A helical minibinder against a DUF1330 domain-containing protein

The starting design is a minibinder of 65 residues that lays two helices against its target, a DUF1330 domain-containing protein from Actinomycetes. All structures here are models, and whether an edit strengthens, weakens or preserves binding is computed rather than measured.

Target sequence: MAKGYWVSVYPAISGPERLTAYDKLAGAAVQAGGGRVLSVGGRVVAHEAGITQRVVLIEFDSFEQAVAAYESEAYQKALVALPDSFERDFRIVEGVERDFRIIGGVY

Starting binder: SVKEEIIRMLERILDILDELVEETERIWRENPGNGRVHRTADDILLTLHAMIFLTSRALYAVEHS

Backbone model:
């Protein structure tokens, strides 16, 4: 029951870039893969070794589903549209298991 | 149908967003050496790409509802 997460940090987008095709294909692929967008295009504050760059957070019902969504034909087609020089720090991580079915105020 | 109407509206939003990206990129190219214009254009582009991603996701959801 632990969730799965896409966590990606983009390089700075500066000037003309060919991202529109990727954005359209990736939006459709994330929806098809069952992803729920937690953050995209939001403000970023960075401390320590962090960098102030675009961050995307997407939640899936499981780690396996998050991996499957990335490997899906739909998302792999989106990656073809992403410029090769566009290097992301892209991670798929397992969340902490939460037991929301426990009744009686246990959190 | 209402579903078809919503699809057409979302597709129109994507067309407008594409146009805004092109216009913002043109402004960026036409102002070489102007750091303020470039930083503002870069911020606008970041927002536009997020909107394209989200609108495309919504379009897929409606098309498959």
């Amino acid at each position: 029951m632990a969730k799965g997460y896409w966590v990606s940090v983009y390089p700075a987008i500066s000037g003309p870039e060919r991202l529109t095709a990727y954005d359209k294909l990736a939006g459709a692929a994330v929806q098809a893969g069952g992803g729920r967008v937690l953050s995209v295009g939001g403000r970023v504050v960075a401390h320590e070794a962090g960098i102030t760059q675009r961050v995307v957070l997407i939640e899936f019902d499981s780690f396996e589903q998050a991996v499957a969504a990335y490997e899906s034909e739909a998302y792999q087609k989106a990656l073809v549209a992403l410029p090769d020089s566009f290097e992301r720090d892209f991670r798929i991580v397992e969340g902490v298991e939460r037991d929301f079915r426990i009744i009686g105020g246990v959190y | 149908s209402v579903k078809e109407e919503i699809i057409r509206m979302l597709e129109r939003i994507l067309d407008i967003l594409d146009e805004l990206v092109e216009e913002t990129e043109r402004i960026w190219r036409e102002n070489p050496g102007n750091g303020r214009v470039h930083r503002t254009a870069d911020d606008i582009l970041l927002t536009l790409h997020a909107m394209i991603f989200l609108t495309s996701r919504a379009l897929y959801a409606v098309e498959h509802s």

The binder's second helix makes most of the contacts. Its H49, I52, F53, S56, R57 and Y60 follow the target helix from L19 to A32, while F53, L54 and R57 also reach the target's strand residue V37. The binder's E25, W28 and R29, on the first helix, and D42, on the second, meet the target loop from S14 to E17. Binder D18 forms a salt bridge with target K24. Each variant is compared with the template, meaning the best design so far.

The first variant carries L45F, on the second helix, and the predicted effect on binding is about nil. The leucine only grazes target G15, whereas the phenylalanine rests against G15 and P16. Extra contact with this loop does not necessarily pay.

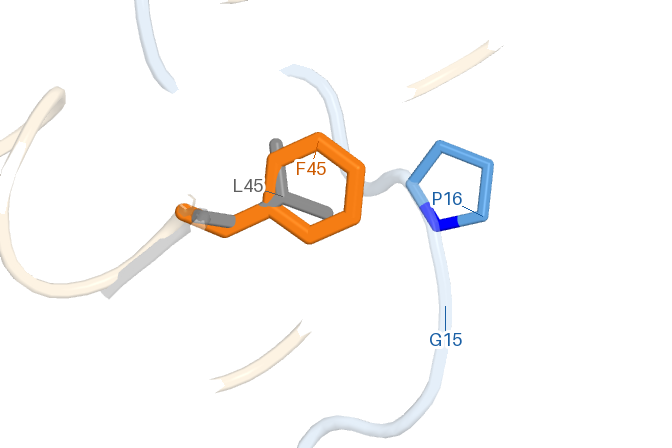
L45F beside target G15 and P16, with the old side chain gray, the new one orange and target residues blue. Only one of the repeated predictions is pictured each time, with dashes for its possible hydrogen bonds; the text follows the consensus of the predictions, so the two can differ.

The A61T variant, near the end of the second helix, is predicted to engage the target less strongly than the template. Alanine lies against target Q31 and threonine hydrogen-bonds to it, but binder F53 loses touch with target V37. A β-branched residue suits a helix less well, which may outweigh the new bond.

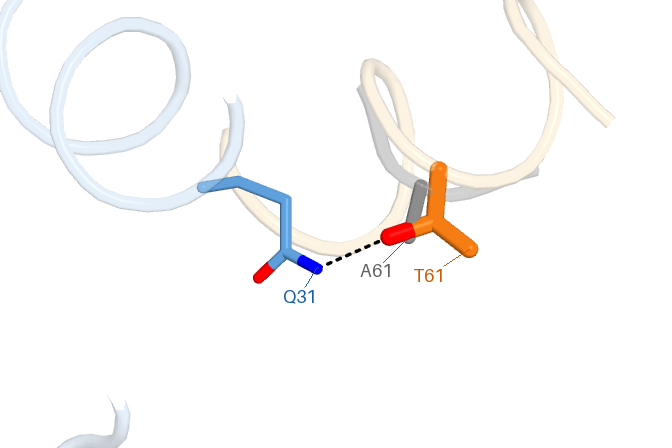
A61T beside target Q31.

With F53N, the binder is expected to grip the target far worse. The phenylalanine, on the second helix, covers target A26, G27, V30 and V37, a nonpolar patch where glycine leaves room for a ring. Small, polar asparagine probably cannot fill that space, and the variant has no reliably modelled placement.

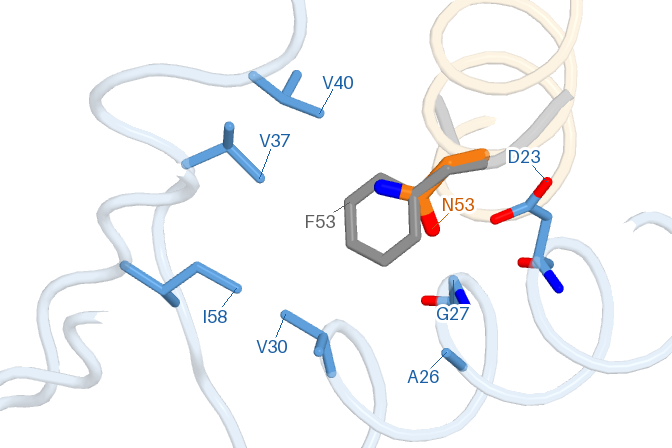
F53N laid onto the template's pose, near target A26, G27, V30 and V37.

With R29E installed on the first helix, the design is predicted to be a better binder. Both side chains lie against target P16, and binder W28 gains a hydrogen bond to target S14. The reversed charge may suit a loop that also carries target R18, though no salt bridge appears. This variant becomes the template.

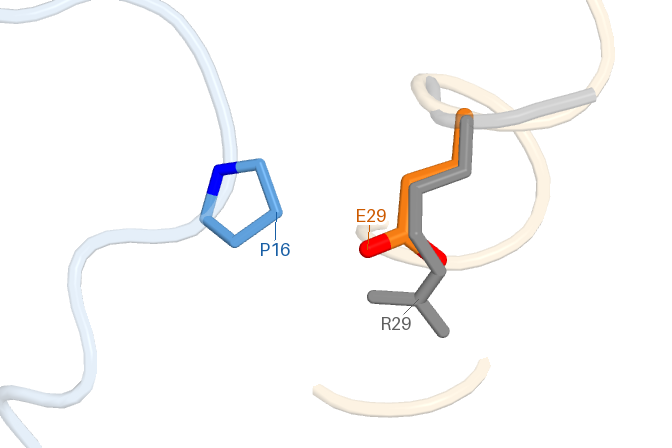
R29E beside target P16.

The next edit is F53K, and a large loss of binding is predicted. The ring's contacts with target A26, G27, V30 and V37 give way to an uncertain binding mode. Lysine is long, but it lacks a flat face and would bring a charge into a nonpolar hollow.

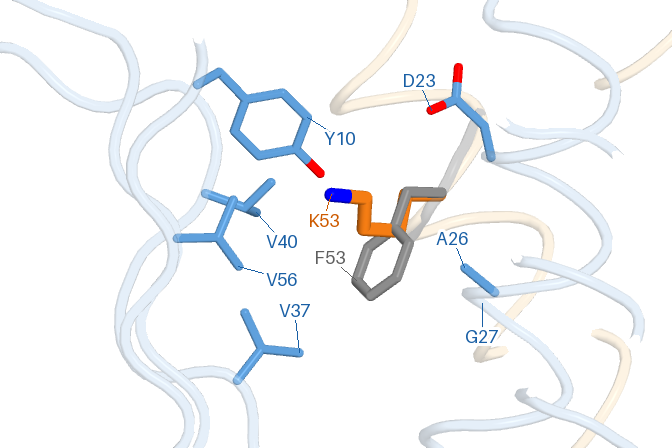
F53K laid onto the template's pose, near target D23, A26, G27 and V37.

The F53W variant is modelled as binding less strongly than the template. Tryptophan keeps all of the phenylalanine's partners and adds target D23 and I58. Staying aromatic seems to limit the damage, but the larger ring may fit the hollow less comfortably despite touching more of it.

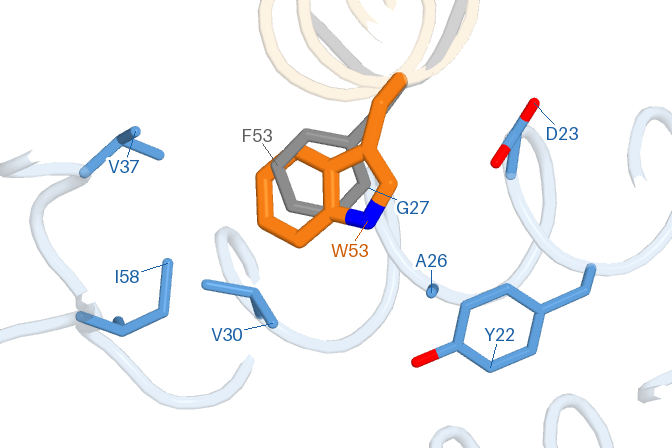
F53W among target D23, A26, G27, V30, V37 and I58.

With H49K, on the second helix, the predicted grip is much weaker. Histidine sits against target L19 and D23 and hydrogen-bonds to D23. Lysine makes a salt bridge with D23, bonds to the L19 backbone and reaches target I13, but binder W28 and D42 both lose their hydrogen bonds to target S14. An attractive local charge pair seems to come at the expense of the neighboring loop.

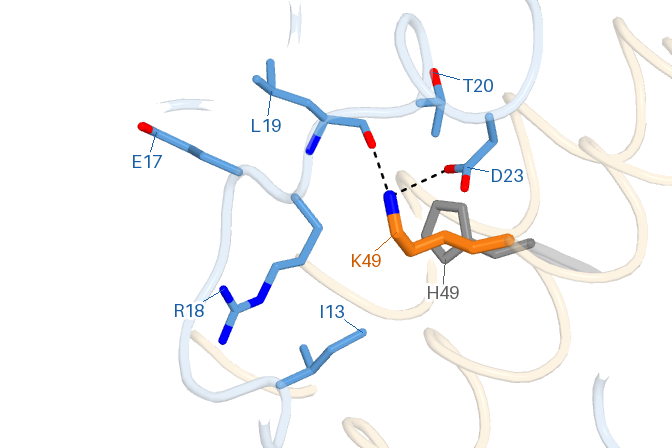
H49K near target I13, L19 and D23.

Installing I52K is expected to give a far inferior binder. The isoleucine, on the second helix, leans on target D23 and K24, and without it the model finds no dependable pose. Charged residues also offer nonpolar carbon to pack against, and lysine probably gives up that fit while placing like charge near K24.

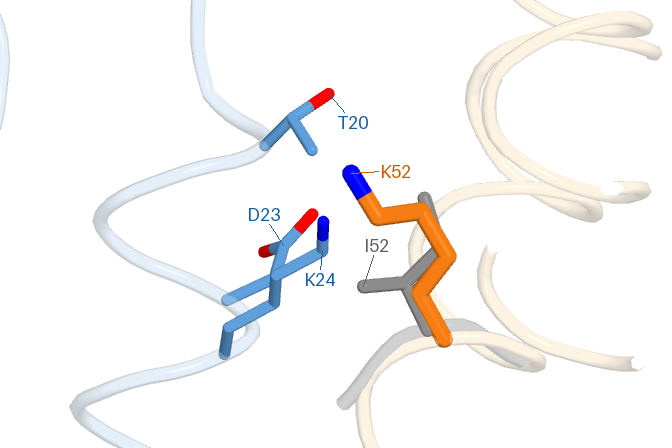
I52K laid onto the template's pose, near target T20, D23 and K24.

The edit H49L brings a large predicted drop in binding. Leucine touches target P16, L19, T20 and D23 but cannot make the histidine's hydrogen bond to D23. Binder W28 leaves target S14, and binder E25 shifts from target P16 toward the like charge of E17. Together with the lysine result, this suggests that the site needs histidine's compact shape as well as its polarity.

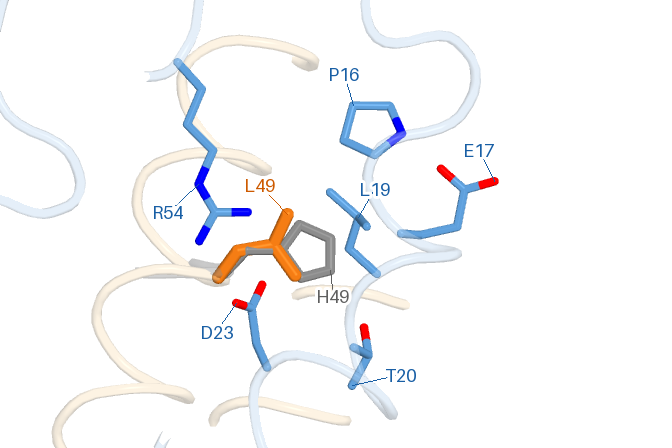
H49L near target P16, L19, T20 and D23.

The L46V variant is predicted to bind about as strongly as the template. Leucine, on the second helix, contacts target loop residues G41 and R54, and the shorter valine keeps only R54. The G41 contact appears dispensable, but the template stays as it is.

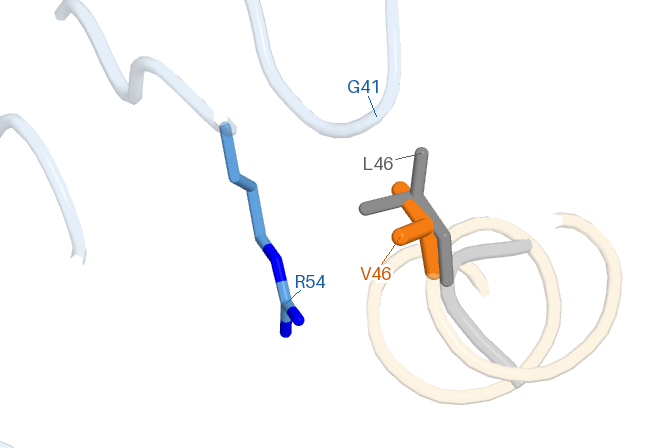
L46V beside target G41 and R54.

With E25K, on the first helix, the binder is expected to hold the target far more weakly. The glutamate rests on target P16, and the lysine variant has no trustworthy modelled pose. Glutamate may help seat this loop, which would make its role larger than its modest contact suggests.

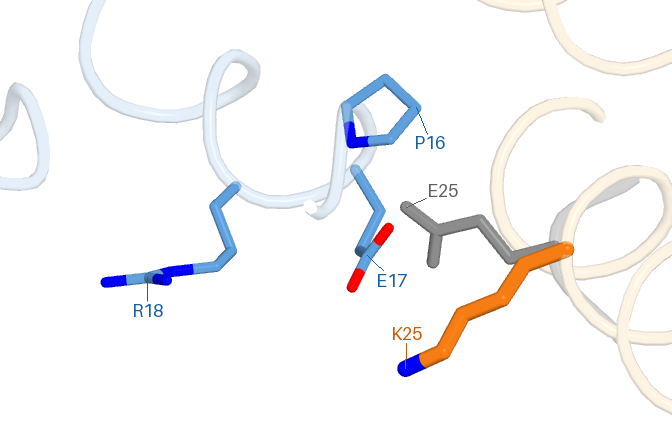
E25K near target P16, E17 and R18.

With S56F in place, the design is predicted to be a much poorer binder. The serine, on the second helix, sits against target K24 and hydrogen-bonds to its backbone. Phenylalanine cannot make that bond and is probably too bulky where the helices come so close. How the variant would dock is unresolved.

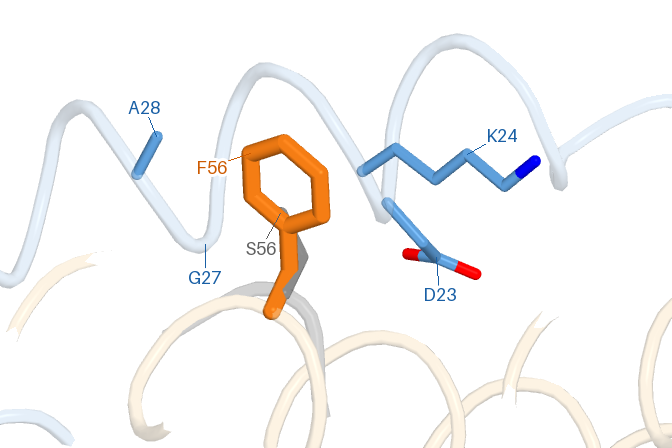
S56F near target D23, K24, G27 and A28.

The binder is next edited by F53Y, and computed binding falls sharply. Tyrosine touches target D23, A26 and G27 but no longer V30 or V37, and binder W28 and S56 lose their hydrogen bonds to target S14 and K24. The added hydroxyl is probably unwelcome at the nonpolar end of the hollow, displacing the ring.

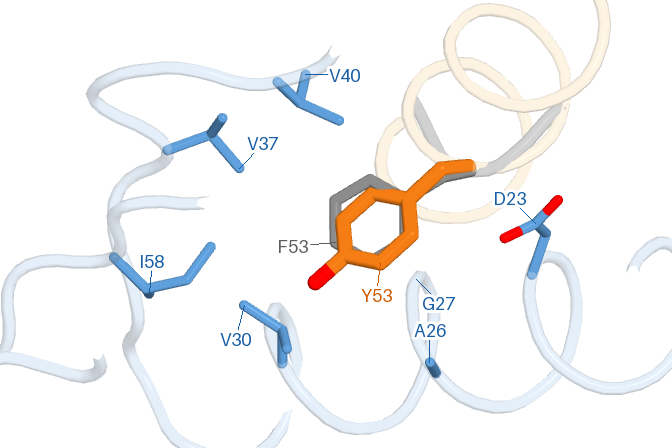
F53Y near target D23, A26, G27, V30 and V37.

The S56D variant is predicted to engage the target far less strongly than the template, and its position on the target is uncertain. Although target K24 is positively charged, the serine's bond is to its backbone. A carboxylate cannot donate a hydrogen bond to a backbone carbonyl and is costly to bury, so both edits here point to a need for something small and neutral.

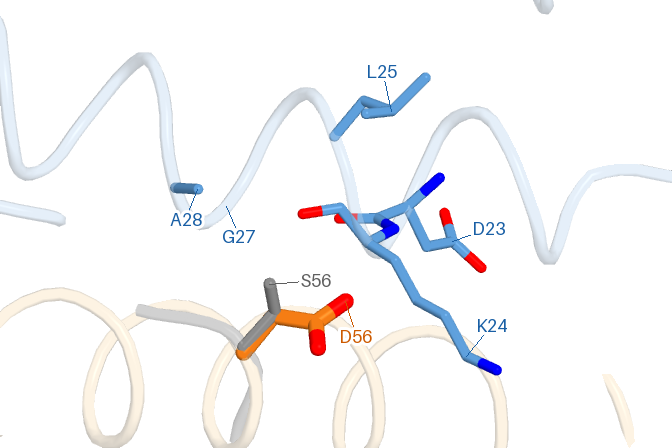
S56D laid onto the template's pose, near target D23, K24, G27 and A28.

With L54V, the modelled grip is weaker. Leucine, on the second helix, spans target V37 and V40, while valine only brushes V40. Binder F53 also loses target V37, and binder W28 its bond to target S14. Valine is just as nonpolar in character, so the likely problem is reach.

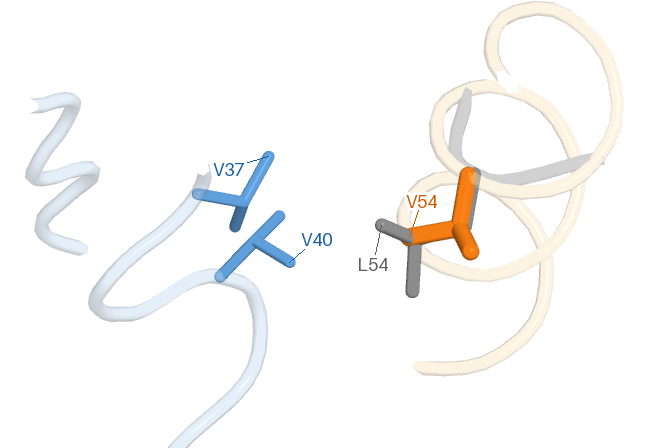
L54V beside target V37 and V40.

With E25F installed, the design is expected to be a far weaker binder. The side chain moves from target P16 to E17, and binder W28 comes away from target S14 and G15. Binder L45 and H49 pick up contacts with P16, apparently without compensating. Neither lysine nor phenylalanine seems able to seat the loop as glutamate does.

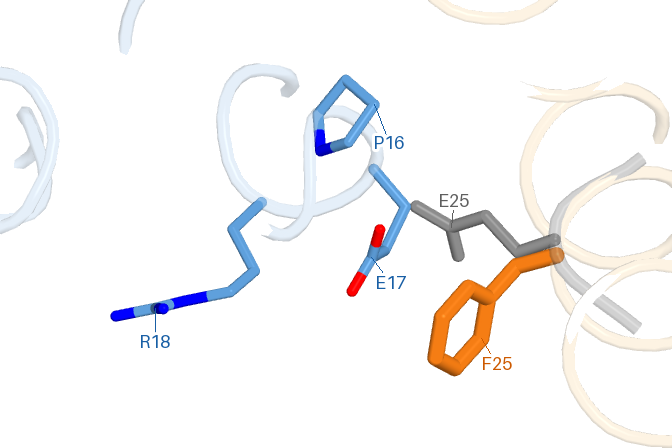
E25F near target P16, E17 and R18.

The edit R57M, on the second helix, is predicted to enhance binding. Arginine lies across target G27, Q31 and V37 and hydrogen-bonds to Q31. Methionine gives up the bond, keeps those partners and adds target V30, while binder F53 loses its contact with V37. A flexible, uncharged chain plausibly suits this largely nonpolar surface better. This variant becomes the template.

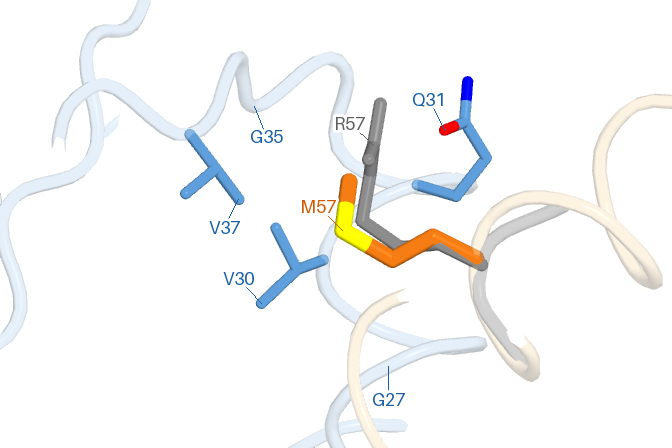
R57M among target G27, V30, Q31 and V37.

The E4M variant is predicted to bind about as well as the template. Neither residue, early in the first helix, makes lasting contact with the target. Binder F53 now touches target I58, with no evident link to the edit, which is not kept.

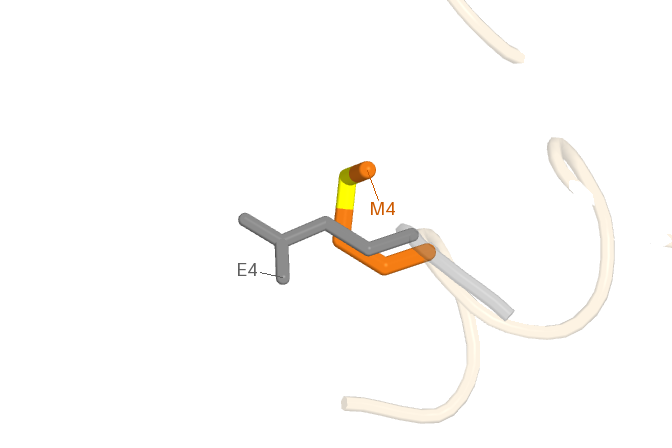
E4M, with no target residue close enough to be drawn.

With Y60E, the predicted grip is about the same. Tyrosine, late in the second helix, covers target A28, Q31 and A32, and glutamate keeps A28 and Q31. Binder F53 again touches target I58. This edge of the interface seems not to need a ring, and the template is unchanged.

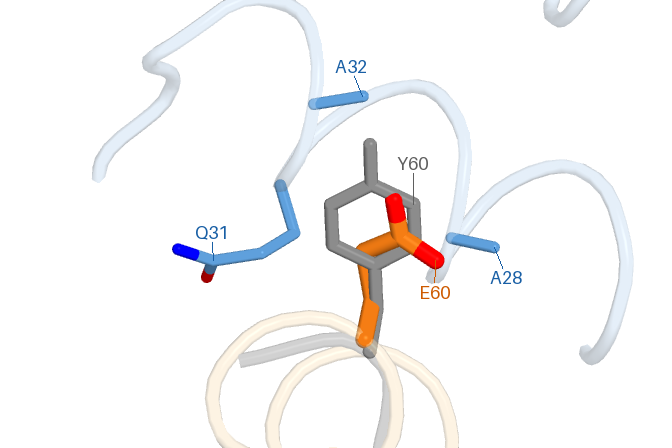
Y60E beside target A28, Q31 and A32.

The best design overall carries R29E and R57M and is predicted to bind far better than the starting design, with a confidently modelled interface.

Final binder: SVKEEIIRMLERILDILDELVEETERIWEENPGNGRVHRTADDILLTLHAMIFLTSMALYAVEHS

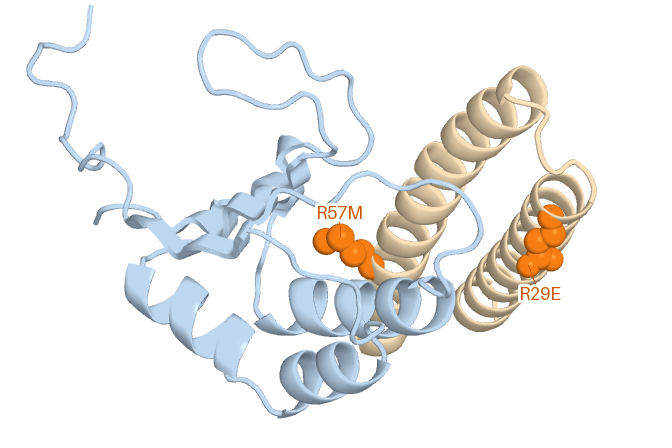
The final complex, with the target pale blue, the binder pale orange and the R29E and R57M side chains as orange spheres.

The predictions favor a close nonpolar fit over target A26, G27, V30, V37 and V40. On the binder, that means phenylalanine at 53, the reach of leucine at 54 and methionine rather than arginine at 57. Along target L19 to K24, they favor binder histidine at 49 for its bond to D23, nonpolar isoleucine at 52 and a small serine at 56 for its backbone bond. At the target loop around P16, they favor glutamate at binder positions 25 and 29, with W28 and D42 staying in touch with target S14. Binder positions 4, 45, 46 and 60 tolerate the edits tried.

The predictions disfavor lysine at binder positions 25, 49, 52 and 53, a polar group or larger ring at 53, bulk or negative charge at 56, and threonine at 61. They also disfavor trading the polar residues at 25 and 49 for nonpolar ones. A new contact, hydrogen bond or salt bridge is no guarantee of better predicted binding, especially when it loosens the existing fit.